# Design review of a minibinder against a Halorhodospira Hpt domain-containing protein

Target sequence: MSDHPVIDLEELLDNLGRDEQLADMLLERMQEDLPSRLAALREALEQGDPQAVHAISHPVKGALASVRAVEARECARRLDDAARTGDLQTAWGCLPELERAAERLEAAIDARRARTS

Starting binder: EEEEEEEEEVEEELTEEERKALEREKEAILKRARAVYEEASKVGNWSDAQDLAIFLVRAGFRRLYRFFRERVRRRREEEEE

A model of the two together, with the target as the first chain:
């Protein structure tokens, strides 16, 4: 129950015709790619370039929405909105929250794999 | 939700042969979606590949159930005539 808001797995499965293989393909790709995207996001913030931050945060927000990673998506949305308006102070504040949400997302994906292996 | 409810209504009125055909076509749609996702994720933005896969499944199922719904409707109309 504590992991419920991390991923809305039932909605993800419903959107994919209840095909667990396709859902796992999407989740595995997210696990593989998200860490490098967050690292790039931090580098863009260090450079102080709002457009570079938005160019990374916007696709990350979309990908998190598509896999129904509700918690992380909300964090990414706030960061993306701040970047879009040039508010890098707020964007910097959102980054640790997104990083923690991403860690919980990874744990939730790992737990699912353990249950289905 | 409304799509799941409509799909259940269609399935209840299908013959056994139609149910088997429906399941075969659903699996074909899912197989295509998996293949398309795999290829799209290599070429494009990874979030776009995810959205495409979701779209293919939902649009494919919607068209498939529309087809069988019309067969049920025609069968009912023929029985009434």
């Amino acid at each position: 129950m504590s992991d419920h808001p991390v991923i809305d797995l039932e909605e993800l499965l419903d959107n994919l015709g209840r095909d667990e293989q396709l859902a796992d393909m999407l989740l595995e790709r997210m696990q593989e790619d998200l860490p490098s995207r967050l690292a790039a996001l931090r580098e863009a913030l260090e450079q102080g370039d709002p457009q570079a931050v938005h160019a990374i945060s916007h696709p990350v927000k979309g990908a998190l929405a598509s896999v129904r990673a509700v918690e992380a998506r909300e964090c990414a949305r706030r960061l993306d909105d701040a970047a879009r308006t040039g508010d890098l102070q707020t964007a910097w504040g959102c980054l640790p929250e997104l990083e923690r949400a991403a860690e919980r997302l990874e744990a939730a994906i790992d737990a699912r794999r353990a249950r289905t292996s | 939700e409304e799509e799941e409810e409509e799909e259940e209504e269609v399935e209840e009125e299908l013959t056994e042969e139609e149910r088997k055909a429906l399941e075969r076509e659903k699996e074909a749609i899912l197989k295509r979606a998996r293949a398309v996702y795999e290829e799209a994720s290599k070429v494009g933005n990874w979030s776009d590949a995810q959205d495409l896969a979701i779209f293919l499944v939902r649009a494919g199922f919607r068209r498939l159930y529309r087809f069988f719904r019309e067969r049920v409707r025609r069968r009912r109309e023929e029985e009434e005539e």

All structures and binding effects described here were inferred by computation, not observed in experiments.

1. The first mutant was R34L/D51Y/F61I. In the starting template, binder R34 on helix 2 formed a salt bridge with target D19 and lay against Q21, L22 and M25. On helix 3, D51 hydrogen-bonded to target S66 and F61 rested on target G17. Predicted binding was greatly reduced, and the binder could no longer be placed reliably. Losing polar anchors on both helices may have been responsible, but no single swap could be blamed.

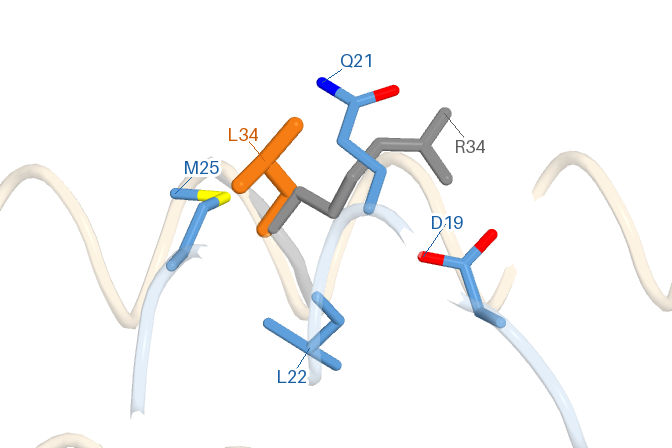
R34L is overlaid on the template's pose near target D19, Q21, L22 and M25, with the old side chain gray, the new one orange and target residues blue. Here and below, any dashes link polar atoms that lie close in one sampled model; the text counts only contacts that most of the models share.

2. V57W replaced a helix 3 valine that touched target L16. The modelled interaction got much weaker, and no dependable bound arrangement emerged. The space beside that leucine probably suited a compact hydrophobic side chain and could not hold an indole ring.

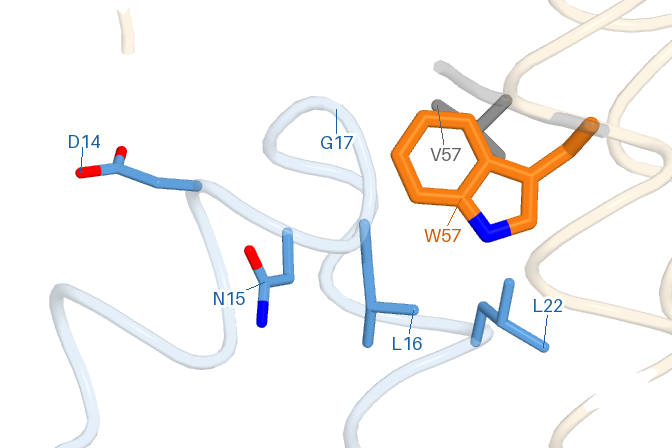
V57W is shown with target D14, N15, L16, G17 and L22.

3. W46A/V57M changed the same valine along with binder W46, whose ring reached from helix 3 to target R29, M30, D33, R37 and A63. This mutant was predicted to bind far more weakly, and its position on the target was uncertain. Alanine presumably left the broad patch under the ring uncovered, although methionine may also have crowded target L16.

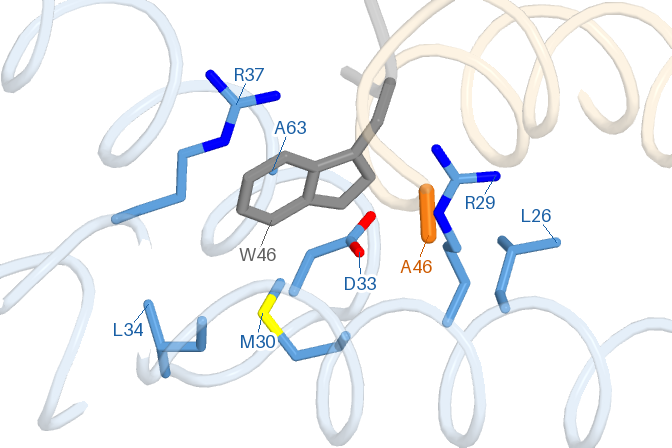
W46A is overlaid on the template's pose, with target R29, M30, D33, R37 and A63.

4. W46M/S47L swapped that tryptophan and its neighbour S47, which touched target A63. Predicted binding was essentially unchanged, so the template stayed. M46 kept contact with target R29, M30 and D33, while L47 met target G62 and A63. A long hydrophobic side chain seemed able to stand in for the ring, perhaps with help from the leucine.

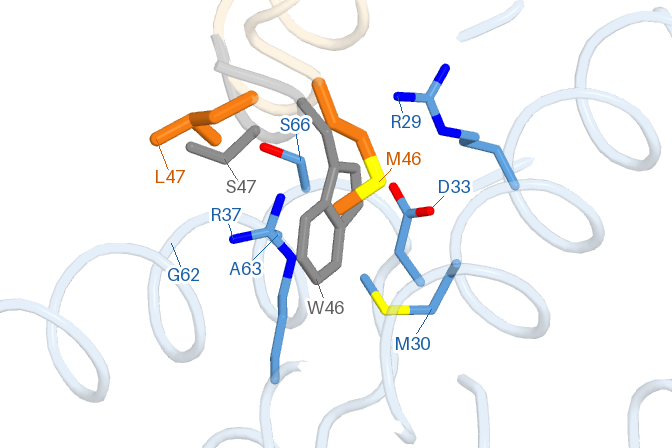
W46M/S47L is shown with target R29, M30, D33, G62 and A63.

5. E1S/S47E altered the binder's first residue, which had no lasting target contact, and the serine beside target A63. The modelled interface improved, and this mutant became the template. E47 kept the A63 contact and formed a salt bridge with target R37, while S1 found no stable partner. Binder W46 gained a hydrogen bond to target D33, and binder S41 lost one to target R29. The new charge pair was a plausible contributor, though the swaps were not tested separately.

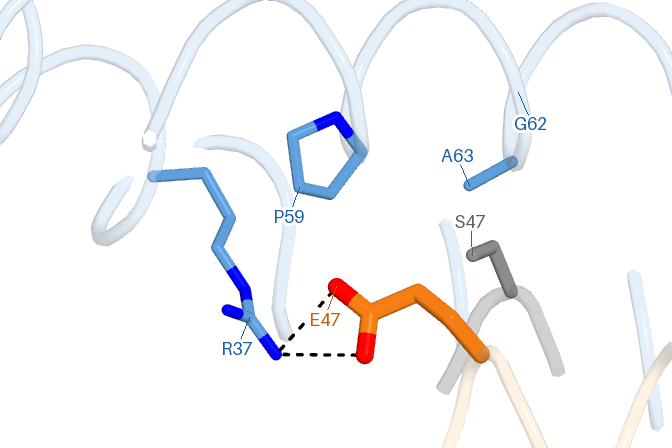
S47E is shown with target R37, P59, G62 and A63.

6. W46F exchanged the tryptophan that covered target R29, M30, R37 and A63 and now hydrogen-bonded to D33. The modelled interaction stayed about as strong, and the swap was not kept. F46 touched target R29, M30 and A63, and binder S41 regained its hydrogen bond to R29. Hydrophobic coverage therefore appeared to matter more here than the indole's hydrogen bond.

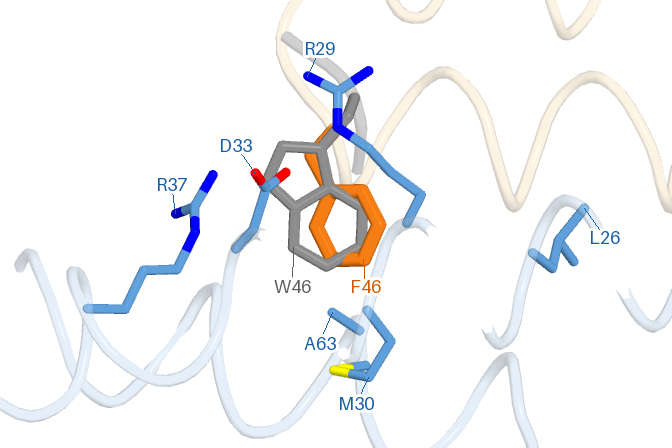
W46F is shown among target R29, M30, D33, R37 and A63.

7. L30F/R58Q changed a helix 2 leucine lying against target D19 and a helix 3 arginine that only grazed target N15. The pair was expected to hurt and was dropped. F30 reached target G17 as well as D19, Q58 stayed at the fringe of N15, and binder S41 again recovered its bond to target R29. These contacts did not explain the decline.

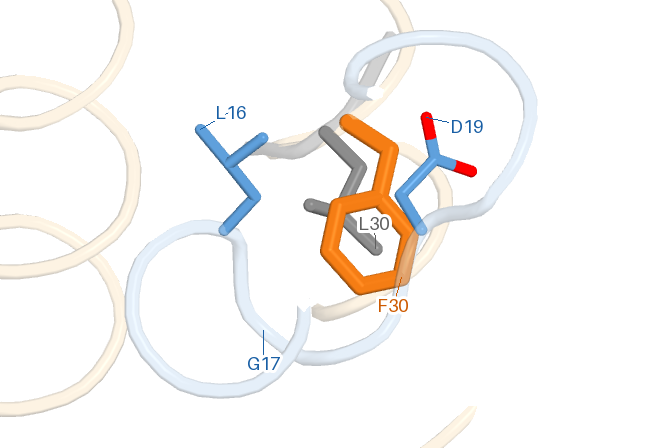
L30F is shown beside target L16, G17 and D19.

8. S41W/R58N replaced the same arginine and helix 2 residue S41, whose backbone hydrogen-bonded to target R29. The modelled interface deteriorated sharply. W41 lay against target R29 and D33, and N58 brushed target D14 and N15. Binder Y37 and E38 picked up contacts with target R29 and M25, respectively, but binder W46 lost R29. The new indole may have competed with W46 for the same surface, though a cost from R58N could not be excluded.

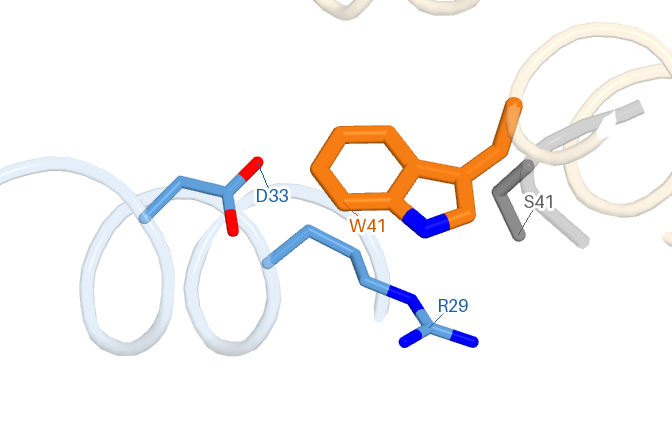
S41W is shown with target R29 and D33.

9. Q50A shortened a helix 3 glutamine that touched target L26 and S66 and hydrogen-bonded to the backbone of A63. The mutant was predicted to bind more tightly and became the template. A50 retained only the L26 contact, and binder I54 lost target S66. However, binder W46 now reached target V67, binder E38 met target M25, and binder E47 came near the like-charged target D33. Removing a long polar side chain probably let the binder settle against this hydrophobic patch, and alanine's preference for helices may have added to the effect.

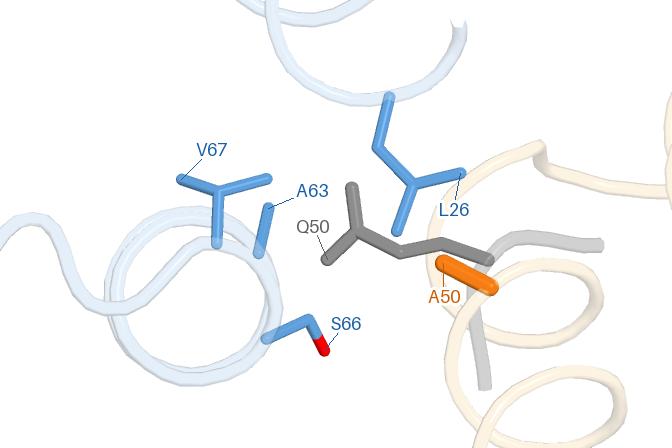
Q50A is shown with target L26, A63, S66 and V67.

10. E47I/F61L replaced the glutamate that paired with target R37, touched A63 and sat near D33, along with the phenylalanine on target G17. Predicted binding was about the same, and the template was retained. I47 touched only A63, L61 scarcely reached G17, and binder R58 traded a hydrogen bond with the target D14 backbone for one with N15. The salt bridge seemed dispensable here, perhaps because repulsion from D33 disappeared with it.

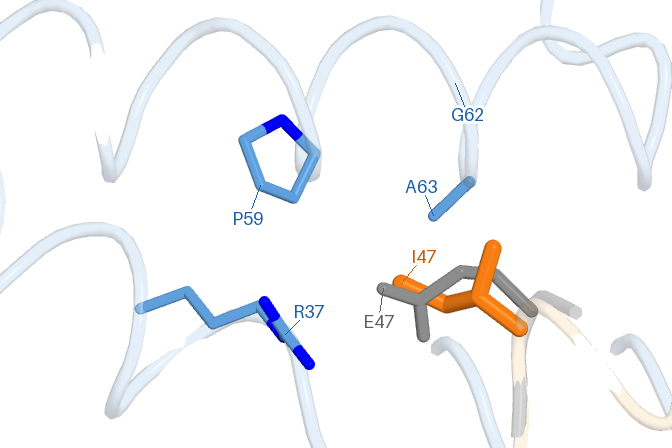
E47I is shown with target R37, P59, G62 and A63.

11. L30I/E47S/A50S changed the leucine on target D19, the glutamate paired with target R37 and the alanine on target L26. The modelled interaction got weaker. I30 added target G17, S47 kept only target A63, and S50 stayed on L26. Binder W46 lost target V67, and binder E4 lost its contact with target D14. Since the previous mutant had tolerated losing the salt bridge, a hydroxyl against hydrophobic L26 or a branched side chain at binder position 30 seemed a likelier cause, but neither was isolated.

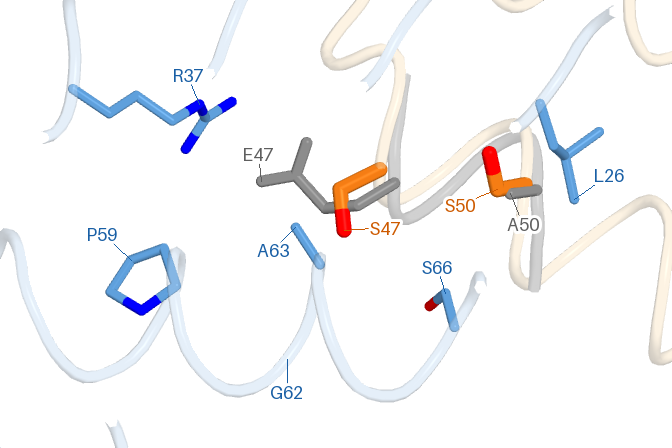
E47S/A50S is shown with target L26, R37, A63 and S66.

12. E4A/Y37F swapped a helix 1 glutamate lying against the similarly charged target D14, and a helix 2 tyrosine on target L22, M25 and L26. Predicted binding improved, and both swaps were carried forward. A4 still touched D14, which now also hydrogen-bonded to binder S1. F37 kept the tyrosine's contacts and added target R29. Relief of charge repulsion and a less polar ring on a hydrophobic surface were both reasonable explanations.

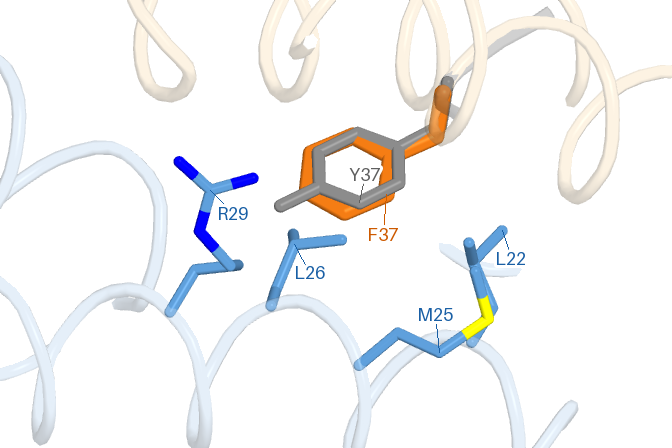
Y37F is shown with target L22, M25, L26 and R29.

13. G44H/W46F/L56I changed a loop glycine and a helix 3 leucine, neither in regular contact with the target, plus the tryptophan on target R29, M30, D33, A63 and V67. The combination was expected to help and became the template. F46 gave up D33 and its hydrogen bond but gained target L26, while H44 and I56 stayed off the interface. Binder E47 reached target P59 and was no longer close to D33. W46F alone had been neutral in mutant 6, so either it fitted better in the newer template, which had A50 nearby, or the other swaps acted indirectly.

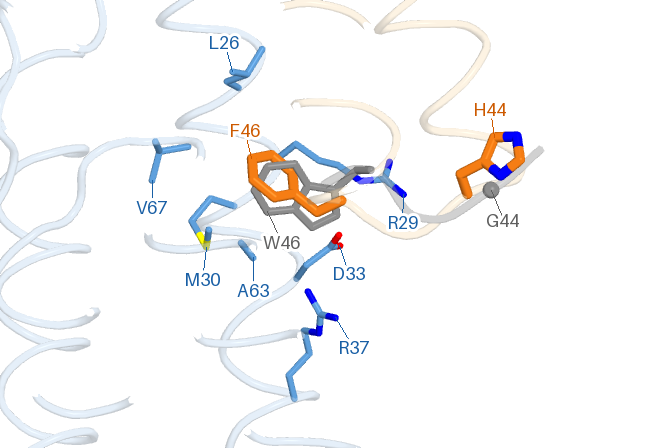
G44H/W46F is shown with target L26, R29, M30, D33, A63 and V67.

14. R34N replaced the arginine that paired with target D19 and ran along Q21, L22 and M25. The mutant was predicted to bind more weakly. N34 made only glancing contact with D19, L22 and M25. Arginine offered both a positive tip and a long aliphatic stem, and the short, neutral asparagine apparently replaced neither.

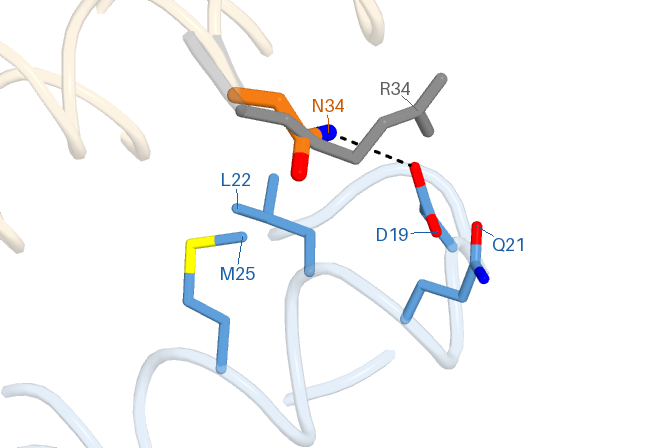
R34N is shown with target D19, Q21, L22 and M25.

15. L30R/R34S changed that arginine again, together with the leucine one turn away that also touched target D19. Predicted binding was reduced. R30 hydrogen-bonded to the target G17 backbone and touched D19 without forming a salt bridge. S34 only skimmed target L22 and M25, and binder I54 gained target N15. An arginine at position 30 seemingly could not make up for the one lost at 34.

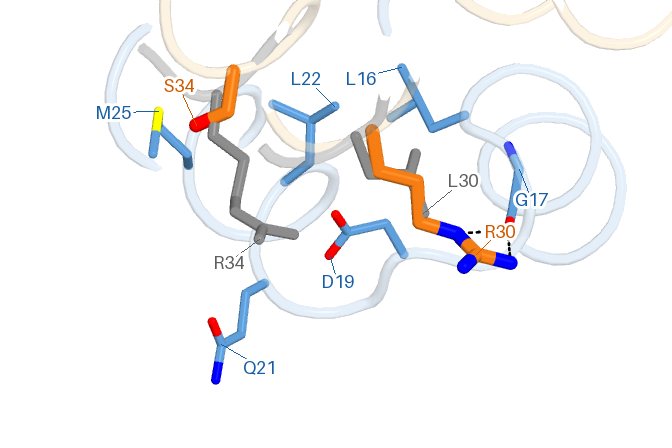
L30R/R34S is shown with target G17, D19, Q21, L22 and M25.

16. A33M/N45H/F61I swapped a helix 2 alanine at the edge of target L22, a loop asparagine just within reach of target R37, and the phenylalanine on target G17. The modelled interface deteriorated severely. M33 made fuller contact with L22, H45 remained marginal, and I61 hardly met G17. Binder I54 gained target N15, but binder S1 lost its hold on target D14. That loss, crowding by methionine or poorer cover of G17 could each have contributed.

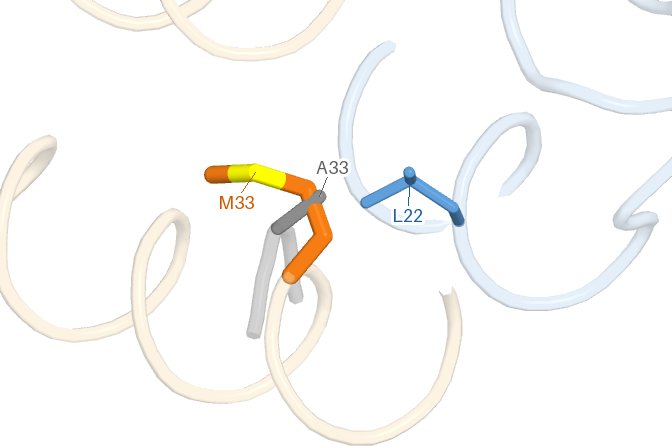
A33M is shown beside target L22.

The best design was mutant 13, which carried E1S/E4A/Y37F/G44H/W46F/S47E/Q50A/L56I and was predicted to bind far more tightly than the starting binder.

Final sequence: SEEAEEEEEVEEELTEEERKALEREKEAILKRARAVFEEASKVHNFEDAADLAIFIVRAGFRRLYRFFRERVRRRREEEEE

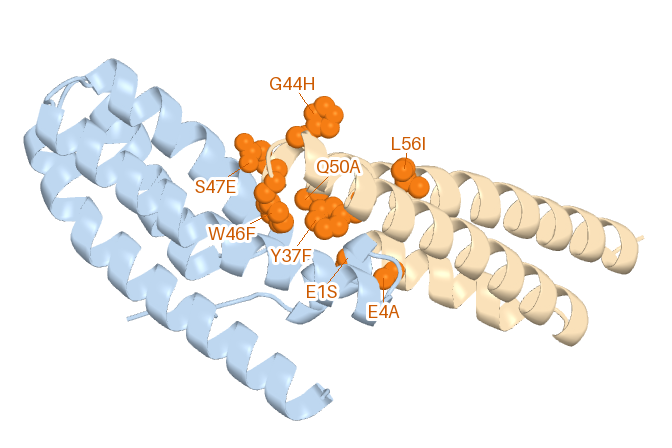
The final complex is shown with the target pale blue, the binder pale orange and side chains that differ from the start as orange spheres.

The predictions favored a hydrophobic centre, with binder helices 2 and 3 covering target M25, L26, M30, A63 and V67 and lying against R29. The best design used phenylalanine at binder positions 37 and 46 and alanine at 50. Position 46 appeared to need hydrophobic bulk, with tryptophan or methionine also tolerated. Position 50 favored a small nonpolar residue, and Q50A was the only swap that improved predicted binding when tested alone.

Around that centre, the predictions favored keeping binder R34 for its salt bridge to target D19 and its reach along Q21, L22 and M25. Small, uncharged side chains at binder positions 1 and 4 suited target D14, although both arrived with other swaps. Binder E47 paired with target R37 but seemed replaceable by isoleucine. The final interface also kept binder L30 on target D19, D51 bonded to target S66, V57 on target L16, R58 by target D14 and N15, and F61 on target G17, where leucine was tolerated.

The clearest things to avoid, by these predictions, were a short neutral residue at binder position 34 and tryptophan at 57. Tryptophan at 41, alanine at 46, serine at 50, isoleucine at 61 and replacements of L30 or R58 appeared only in mutants with reduced predicted binding, but always alongside other swaps, so their individual costs remained uncertain.